User: What surface does this nanobody cover on its target, the IrrE N-terminal-like domain-containing protein from Clostridium?

Target: MNIKQEKRARNWAYEKLIGIVELINAYKKGVQDKHELADYLGVTEVFLEEAISYYHSKYGVNYRIDNYVVYFDPLAILEIF

Starting nanobody: QVQLQESGGGLVQPGGSLRLSCAASGSISSSYIMGWYRQTPGNQRELVATISSGGNTLYADSLKGRFTISRENAENTVYLQMNSLKPEDTAIYYCKYTDSDTAFGGPHYWGQGTQVTVSS

The predicted pose of the binder on its target:
Amino acid sequence: MNIKQEKRARNWAYEKLIGIVELINAYKKGVQDKHELADYLGVTEVFLEEAISYYHSKYGVNYRIDNYVVYFDPLAILEIF
Amino acid sequence: QVQLQESGGGLVQPGGSLRLSCAASGSISSSYIMGWYRQTPGNQRELVATISSGGNTLYADSLKGRFTISRENAENTVYLQMNSLKPEDTAIYYCKYTDSDTAFGGPHYWGQGTQVTVSS
């Protein structure tokens, strides 16, 4: 597997294991710290940090979906209303 | 605990400008998001603009580039420059501080609000 294919597989895994909707669901359930969030998502804290960095490179510094804004650096969720 | 001190609100004619400021004090983290929401009577607070401690900004689409948020690095102070003000911008403007030491930001702190009135 070449470097391009390895990156695509890793990026696919980030999106499959750590969906932005699942980040919002964790926020709505009151998950408060990074260890808790990694446990909620079933991933390591290192993998979570890599996924957030991936989303930062993909979408830029923030991403709007429904009534939420997700910041990727630092990770935060804000409600528009 | 974080305390927020807002200033700069007031009465202005349509087309005019105001600059709001919000100074954060207390247990300020190295990673935070500060910003402004506004509220009219009978409505929910709505996002106006945010800025992270790293300088990344977001604006509500409805403001059409008339507002600029900025921050003073050394003082944990954010500013909202409001230009070309319209009567529909009349609202109480609230500063918000979100600590980013948690997974998603929080706890959240709000200022007391400052009234902006745009009237001829």
């Amino acid at each position: 597997m070449n470097i391009k294919q390895e990156k695509r597989a890793r990026n696919w895994a980030y999106e499959k294991l750590i969906g932005i909707v699942e980040l919002i669901n964790a926020y709505k359930k009151g998950v408060q710290d990074k260890h808790e969030l990694a446990d909620y998502l079933g991933v390591t804290e290192v993998f979570l940090e890599e996924a957030i960095s991936y989303y930062h490179s993909k979408y830029g510094v923030n991403y709007r979906i429904d009534n939420y804004v997700v910041y990727f650096d630092p990770l935060a969720i804000l409600e528009i209303f | 605990q974080v305390q927020l001190q807002e200033s700069g609100g007031g009465l202005v004619q349509p087309g005019g400008s105001l600059r709001l400021s919000c100074a954060a004090s207390g247990s300020i983290s190295s990673s935070y998001i500060m910003g402004w929401y506004r509220q009219t009577p009978g409505n929910q607070r709505e996002l106006v603009a945010t800025i992270s401690s790293g300088g990344n900004t977001l604006y509500a689409d409805s403001l059409k580039g008339r507002f600029t948020i900025s921050r003073e690095n050394a003082e944990n102070t954010v500013y909202l420059q409001m230009n070309s003000l319209k009567p529909e911008d009349t609202a109480i403007y609230y500063c918000k501080y979100t600590d980013s030491d948690t997974a998603f930001g929080g706890p959240h702190y709000w200022g007391q609000g400052t009234q902006v009135t745009v009237s001829s």

Advisor: It covers a stretch of target strands and loops from Val61 to Phe81, plus a neighboring hydrophobic pocket lined by Leu23, Ala26, Tyr27, Val31, Leu37, Leu75 and Ile77. Numbering is sequential along each chain, with no antibody scheme, and all mutations are in the binder. Every structure and outcome here is a computed prediction, plausible but unconfirmed by measurement.

User: If we swap in F104K, does the binder hold onto the target any differently?

Advisor: Yes, it is predicted to lose hold. Phe104, in CDR3, fills that hydrophobic pocket, and with lysine the binder finds no reliable placement. Burying a charge among nonpolar side chains is probably too costly.

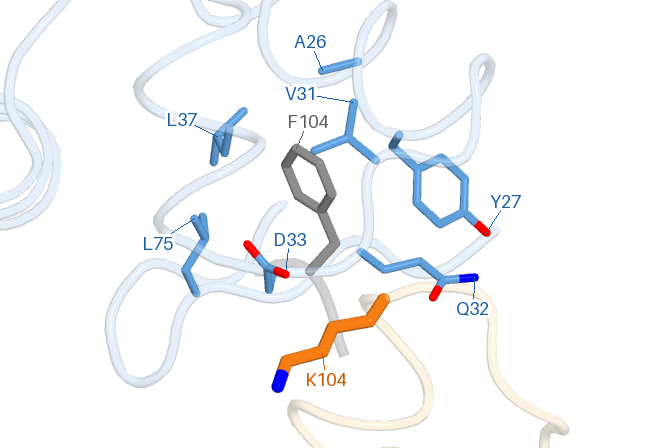
F104K laid onto the earlier pose near target Tyr27, Val31 and Leu37, with the old side chain gray, the new one orange and target residues blue. These views use one predicted model apiece and draw its polar contacts as dashes; the text counts only contacts that most of the models share.

User: Which way does T102V shift affinity?

Advisor: Downward, by prediction. Thr102 in CDR3 only grazes target Gln32, yet the valine variant has no trustworthy pose. Valine keeps the shape but lacks the hydroxyl, so this spot may prefer a polar group.

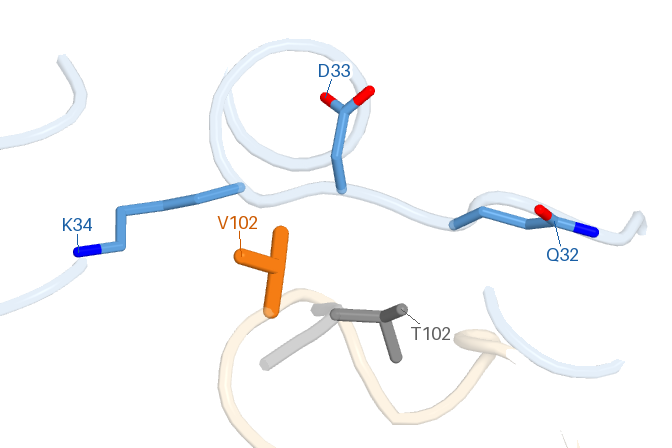
T102V beside target Gln32, Asp33 and Lys34.

User: Would L58R/H108S be preferred over the running best?

Advisor: No, the running best is predicted to bind better. Leu58 in CDR2 rests against target Val69, while His108 in CDR3 brushes target Tyr27 and Ile77. The variant's placement is uncertain. Arginine near target Arg64 could be repelled, but the two mutations cannot be judged separately.

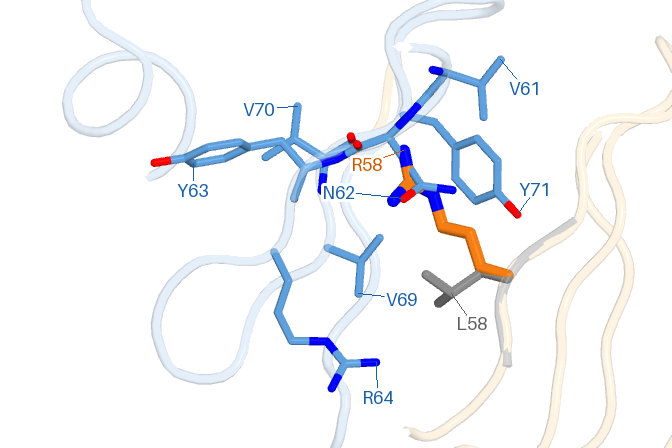
L58R laid onto the earlier pose near target Asn62, Arg64 and Val69.

User: Does Y59F change the binder's hold?

Advisor: Not really; predicted binding is about the same. Tyr59 in CDR2 hydrogen-bonds to target Arg64 through its backbone, whereas Phe59 makes no lasting contact. That bond seems dispensable, and the starting design remains the running best.

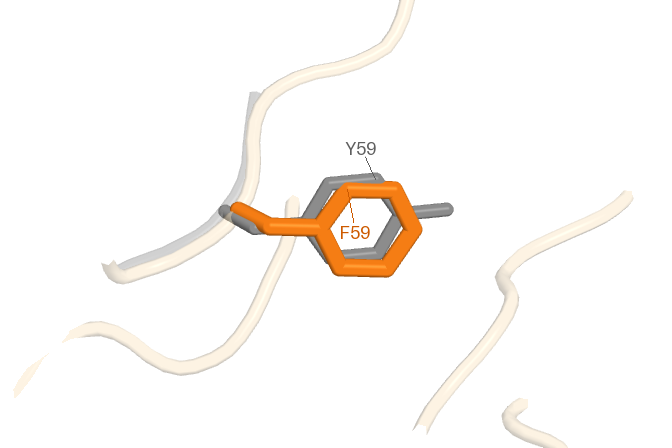
Y59F, with no target residue close enough to be drawn.

User: Predict the direction in which T98G shifts affinity.

Advisor: Downward; affinity likely drops. Thr98, at the base of CDR3, hardly reaches target Leu78, so lost contact explains little of why the pose becomes unreliable. Glycine may make the loop too flexible.

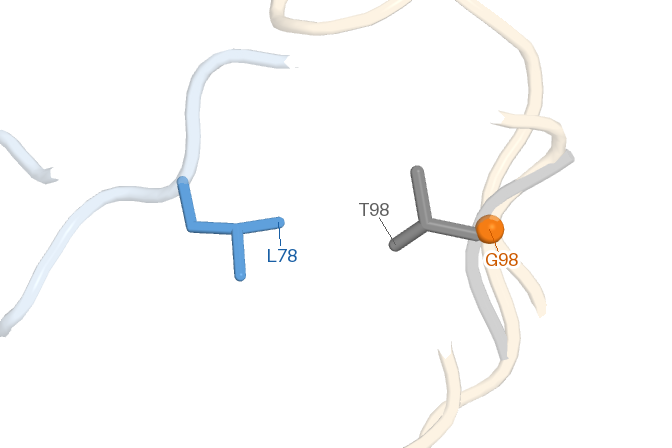
T98G laid onto the earlier pose beside target Leu78.

User: Would F104W engage the target better than the running best?

Advisor: No, it is expected to bind worse. Phenylalanine's contacts throughout the pocket give way to an uncertain placement. Tryptophan is also aromatic and hydrophobic, so its larger ring system is the likely problem.

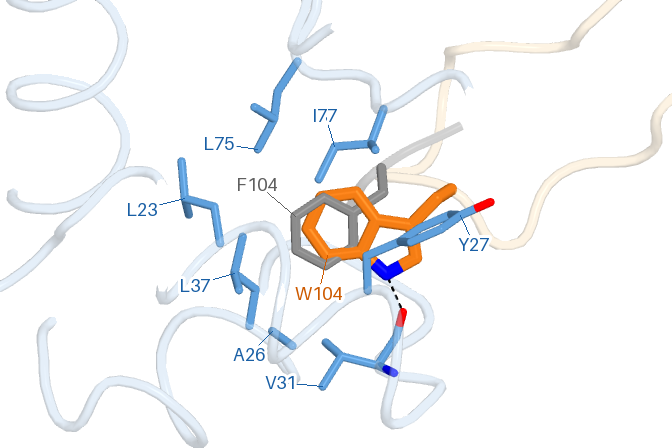
F104W among target Leu23, Tyr27, Leu37, Leu75 and Ile77.

User: If we swap in S52Y, does the hold change?

Advisor: Yes, it weakens in the model. Ser52 in CDR2 lies just within reach of target Tyr71 and Pro74, and with tyrosine no dependable pose emerges. There may be too little room for a ring.

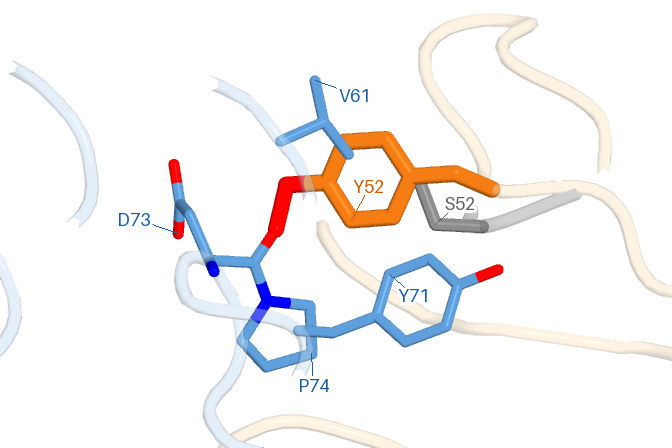
S52Y near target Tyr71, Asp73 and Pro74.

User: Where does I33T/L58R move affinity?

Advisor: Down, by prediction. Ile33 in CDR1 leans on target Tyr71 and Leu58 on target Val69, and the variant has no convincing pose. Both mutations make a hydrophobic contact more polar. Arg58 now appears in two weaker designs, which casts suspicion on it without isolating its effect.

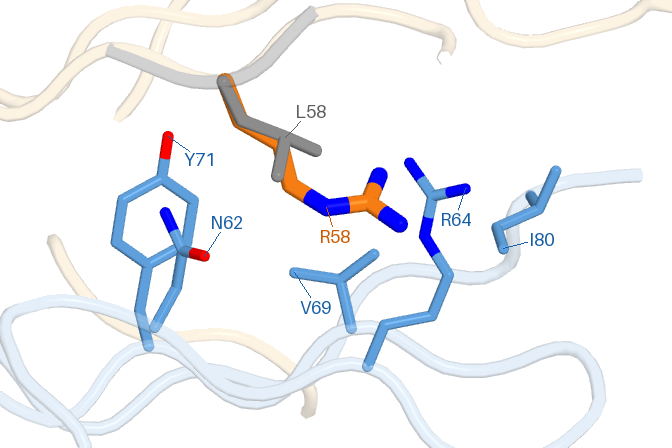
L58R laid onto the earlier pose near target Arg64, Val69 and Ile80.

User: Is A103Y preferable to the running best?

Advisor: No; neither is predicted to bind better, so alanine stays. Ala103 in CDR3 touches target Asp33 and Leu37 and shares a backbone hydrogen bond with target Gln32. Tyrosine reaches further, to target Lys34, Leu48 and Leu75, but loses that bond, and binder Ser100 leaves target Pro74. The gains and losses appear to cancel.

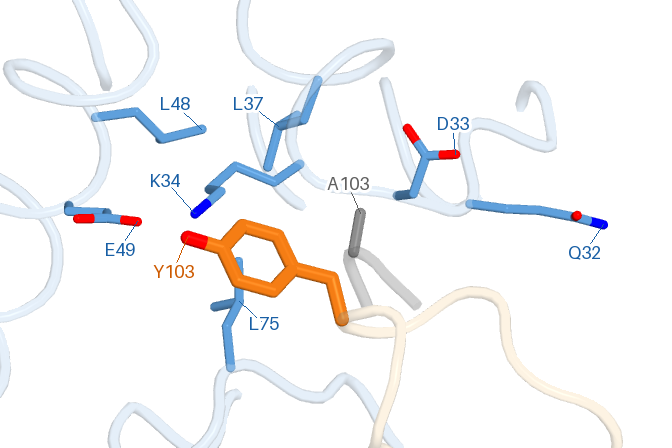
A103Y near target Asp33, Lys34, Leu37, Leu48 and Leu75.

User: Does the binder hold any differently with I33F?

Advisor: Not really; the predicted hold is similar, and the mutation is not kept. Phenylalanine retains the contact with target Tyr71 and adds target Ala76 and Leu78. However, binder Thr50 loses its hydrogen bond to target Tyr71 and its contact with Leu78, and binder Ser100 comes off target Pro74. The ring seems to gain at its neighbors' expense.

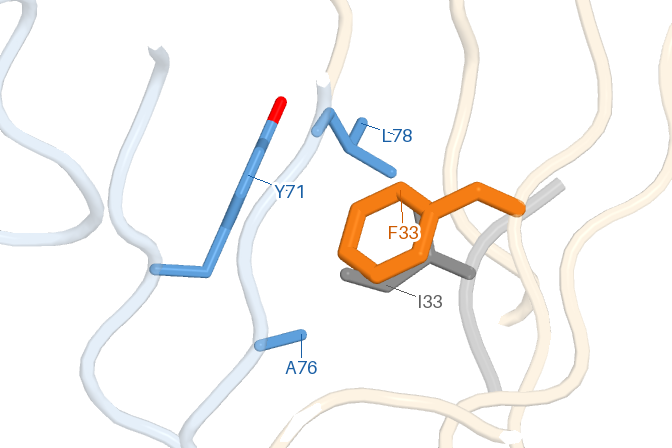
I33F beside target Tyr71, Ala76 and Leu78.

User: Predict how S100N shifts affinity.

Advisor: Affinity likely drops. Ser100 in CDR3 sits against target Pro74, and with asparagine the binder's position becomes doubtful. The larger amide may crowd that target loop.

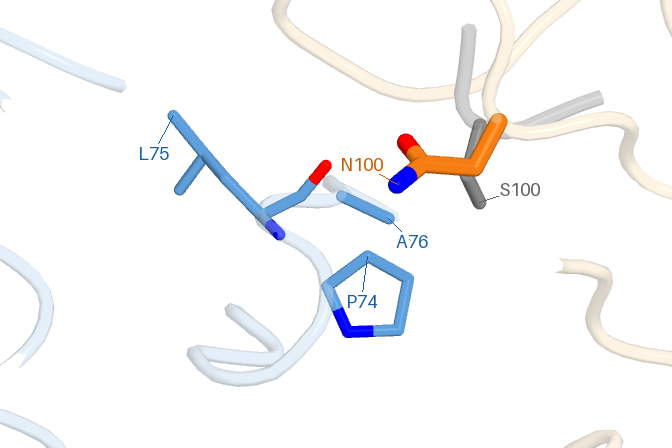
S100N beside target Pro74, Leu75 and Ala76.

User: Would S31K/L58F be preferred over the running best?

Advisor: Yes, it is predicted to bind far better and becomes the running best. In CDR1, Ser31 touches only target Pro74, while Lys31 adds a salt bridge to target Asp73. Phe58 extends leucine's contact with target Val69 to Asn62, Arg64 and Ile80.

Elsewhere, binder Ile33 meets target Pro74, binder Ser52 settles against target Tyr71, and the backbone of binder Asn56 hydrogen-bonds to that tyrosine. Binder Tyr59 loses its bond to target Arg64. Both the charge pairing and the broader ring plausibly help, but the credit cannot be divided.

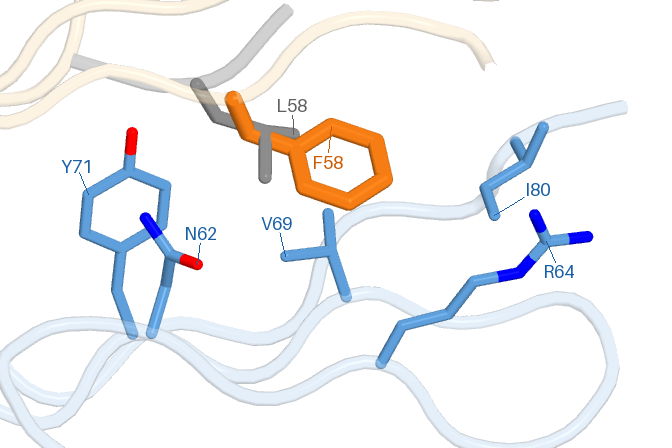
L58F among target Asn62, Arg64, Val69 and Ile80.

User: If we add S52N, does the hold change?

Advisor: Yes, the predicted hold improves, making this the running best. Asn52 keeps serine's contact with target Tyr71 and adds a hydrogen bond to the backbone of target Asp73, although binder Thr102 loses one to the backbone of target Gln32. Asparagine seems long enough to reach a partner without tyrosine's bulk.

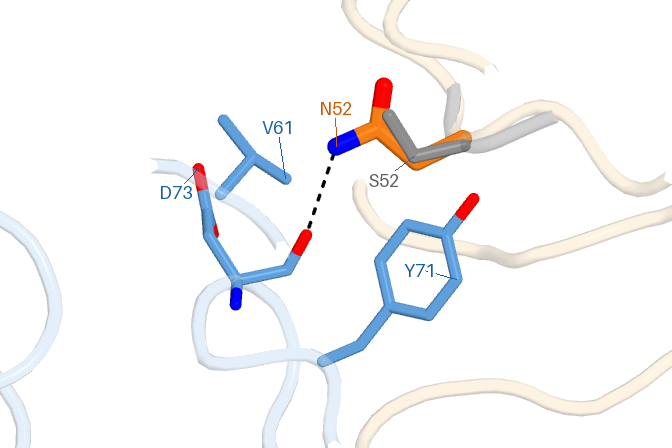
S52N near target Val61, Tyr71 and Asp73.

User: Which direction does I51E take affinity?

Advisor: Downward, in the model. Either residue at this CDR2 position only skims target Tyr71. Small gains appear elsewhere, including a hydrogen bond from binder Tyr37 to the backbone of target Glu79, but binder Lys31 loses its salt bridge and binder Ile33 leaves target Pro74. Isoleucine here usually faces the nanobody's core, so a charge may disturb the surrounding loops.

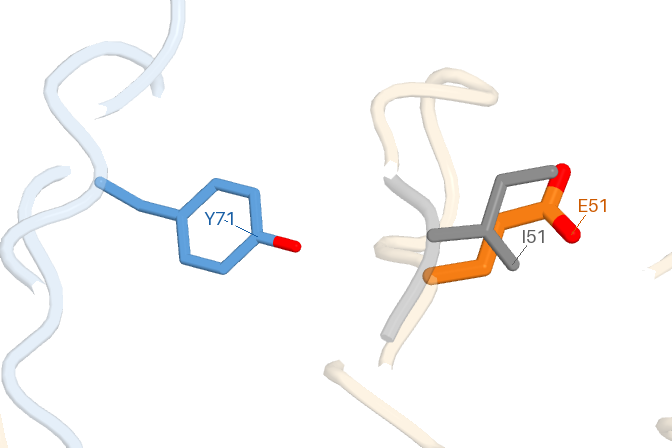
I51E near target Tyr71.

User: Would T102R be favored over the running best?

Advisor: Yes, it is expected to bind better and takes over as the running best. Like threonine, arginine hardly touches target Gln32, so its own contacts do not explain this. Binder Phe104 gains a backbone hydrogen bond with target Ile77, and binder Phe58 and Ser100 meet target Asn62 and Pro74 respectively, while binder Thr50 leaves target Leu78. CDR3 may simply sit better.

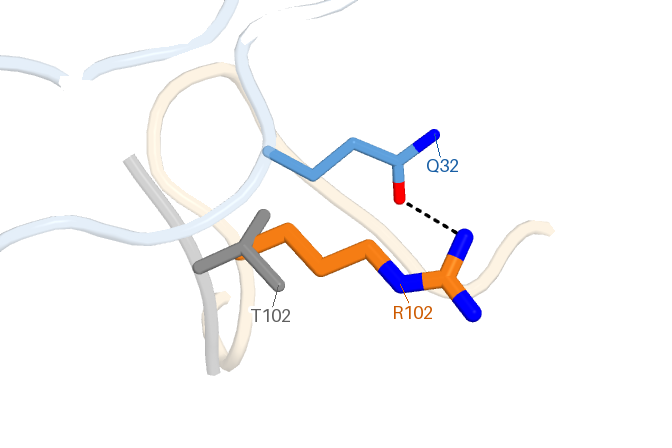
T102R beside target Gln32.

User: With F104M, does the binder hold on any differently?

Advisor: Yes, its predicted hold is far weaker. Methionine keeps the backbone bond and most pocket contacts but misses target Leu23. Binder Lys31 loses its salt bridge, and binder Ile33 and Thr50 loosen from target Pro74 and Tyr71, despite new contacts around target Leu78 and Glu79. A flexible chain probably fills the pocket less well than a flat ring.

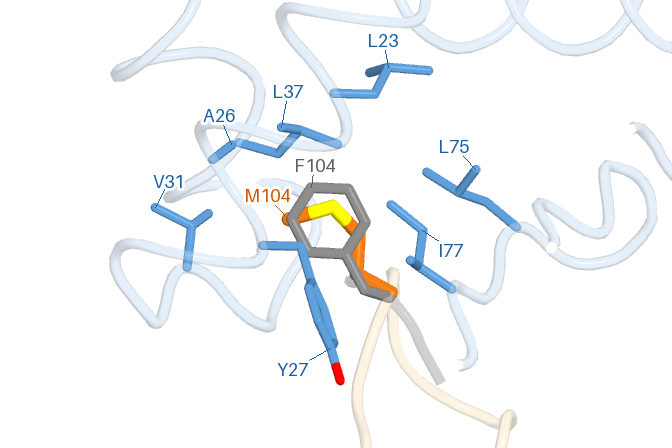
F104M among target Leu23, Tyr27, Leu37 and Ile77.

User: Predict the effect of A103N on affinity.

Advisor: Affinity likely falls sharply. Asn103 touches only target Gln32, giving up alanine's backbone bond there and its contacts with target Asp33, Lys34 and Leu37. The wider interface shifts as it does with F104M, salt bridge loss included. Since tyrosine is tolerated in the starting design, the trouble is probably less size than a polar amide beside target Leu37.

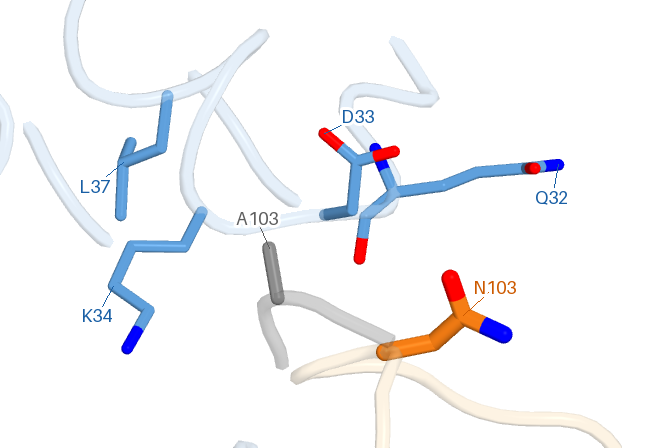
A103N near target Gln32, Asp33, Lys34 and Leu37.

User: Would I33V/R102F be preferred over the running best?

Advisor: No, it is predicted to bind far worse. The shorter Val33 keeps target Tyr71 and Leu78 but loses Pro74, and Phe102 merely grazes target Gln32 and Asp33. Binder Lys31 loses its salt bridge, Ser100 its proline contact and Phe104 its backbone bond. New contacts from binder Tyr37, Thr50 and Phe58 apparently cannot compensate. Either mutation could be responsible, or both.

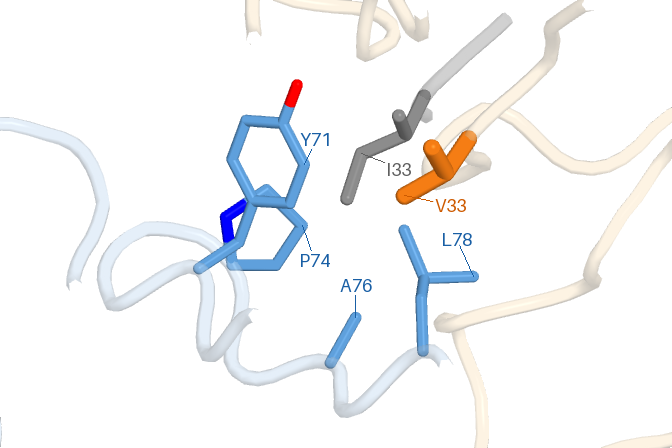
I33V near target Tyr71, Pro74 and Leu78.

User: Which design is best overall, and what does this target want from a binder?

Advisor: The best carries S31K/S52N/L58F/T102R and is predicted to bind far better than the start, with a confidently modelled interface.

Final nanobody: QVQLQESGGGLVQPGGSLRLSCAASGSISSKYIMGWYRQTPGNQRELVATINSGGNTFYADSLKGRFTISRENAENTVYLQMNSLKPEDTAIYYCKYTDSDRAFGGPHYWGQGTQVTVSS

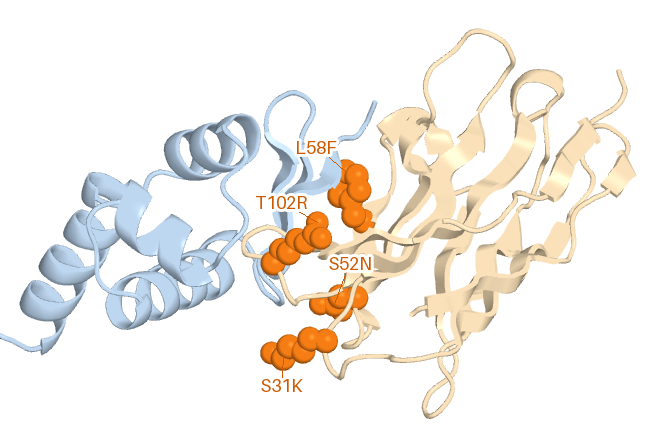
The whole final complex, with the target pale blue, the binder pale orange and side chains that differ from the start as orange spheres.

The predictions favor phenylalanine at binder position 104, filling the hydrophobic pocket, with alanine at 103 and backbone hydrogen bonds from CDR3 to target Gln32, Leu75 and Ile77. Around target Tyr71, Asp73 and Pro74, they favor lysine at binder 31 for the salt bridge, a hydrophobic residue like isoleucine at 33, and a compact hydrogen-bonding asparagine at 52. Phenylalanine at binder 58, introduced together with Lys31, covers target Val69 and Ile80. Binder position 102 seems to prefer polar side chains, arginine most among those tried. The framework contributes too, though untested by mutation: binder Leu47 bonds to the backbone of target Ile80, and binder Asp61 pairs with target Arg64.

The predictions disfavor lysine, tryptophan or methionine at binder 104, asparagine at 100 or 103, tyrosine at 52, glycine at 98, glutamate at 51, and possibly arginine at 58. Extra contacts alone are no guarantee, since those gained by a larger side chain can cost others nearby.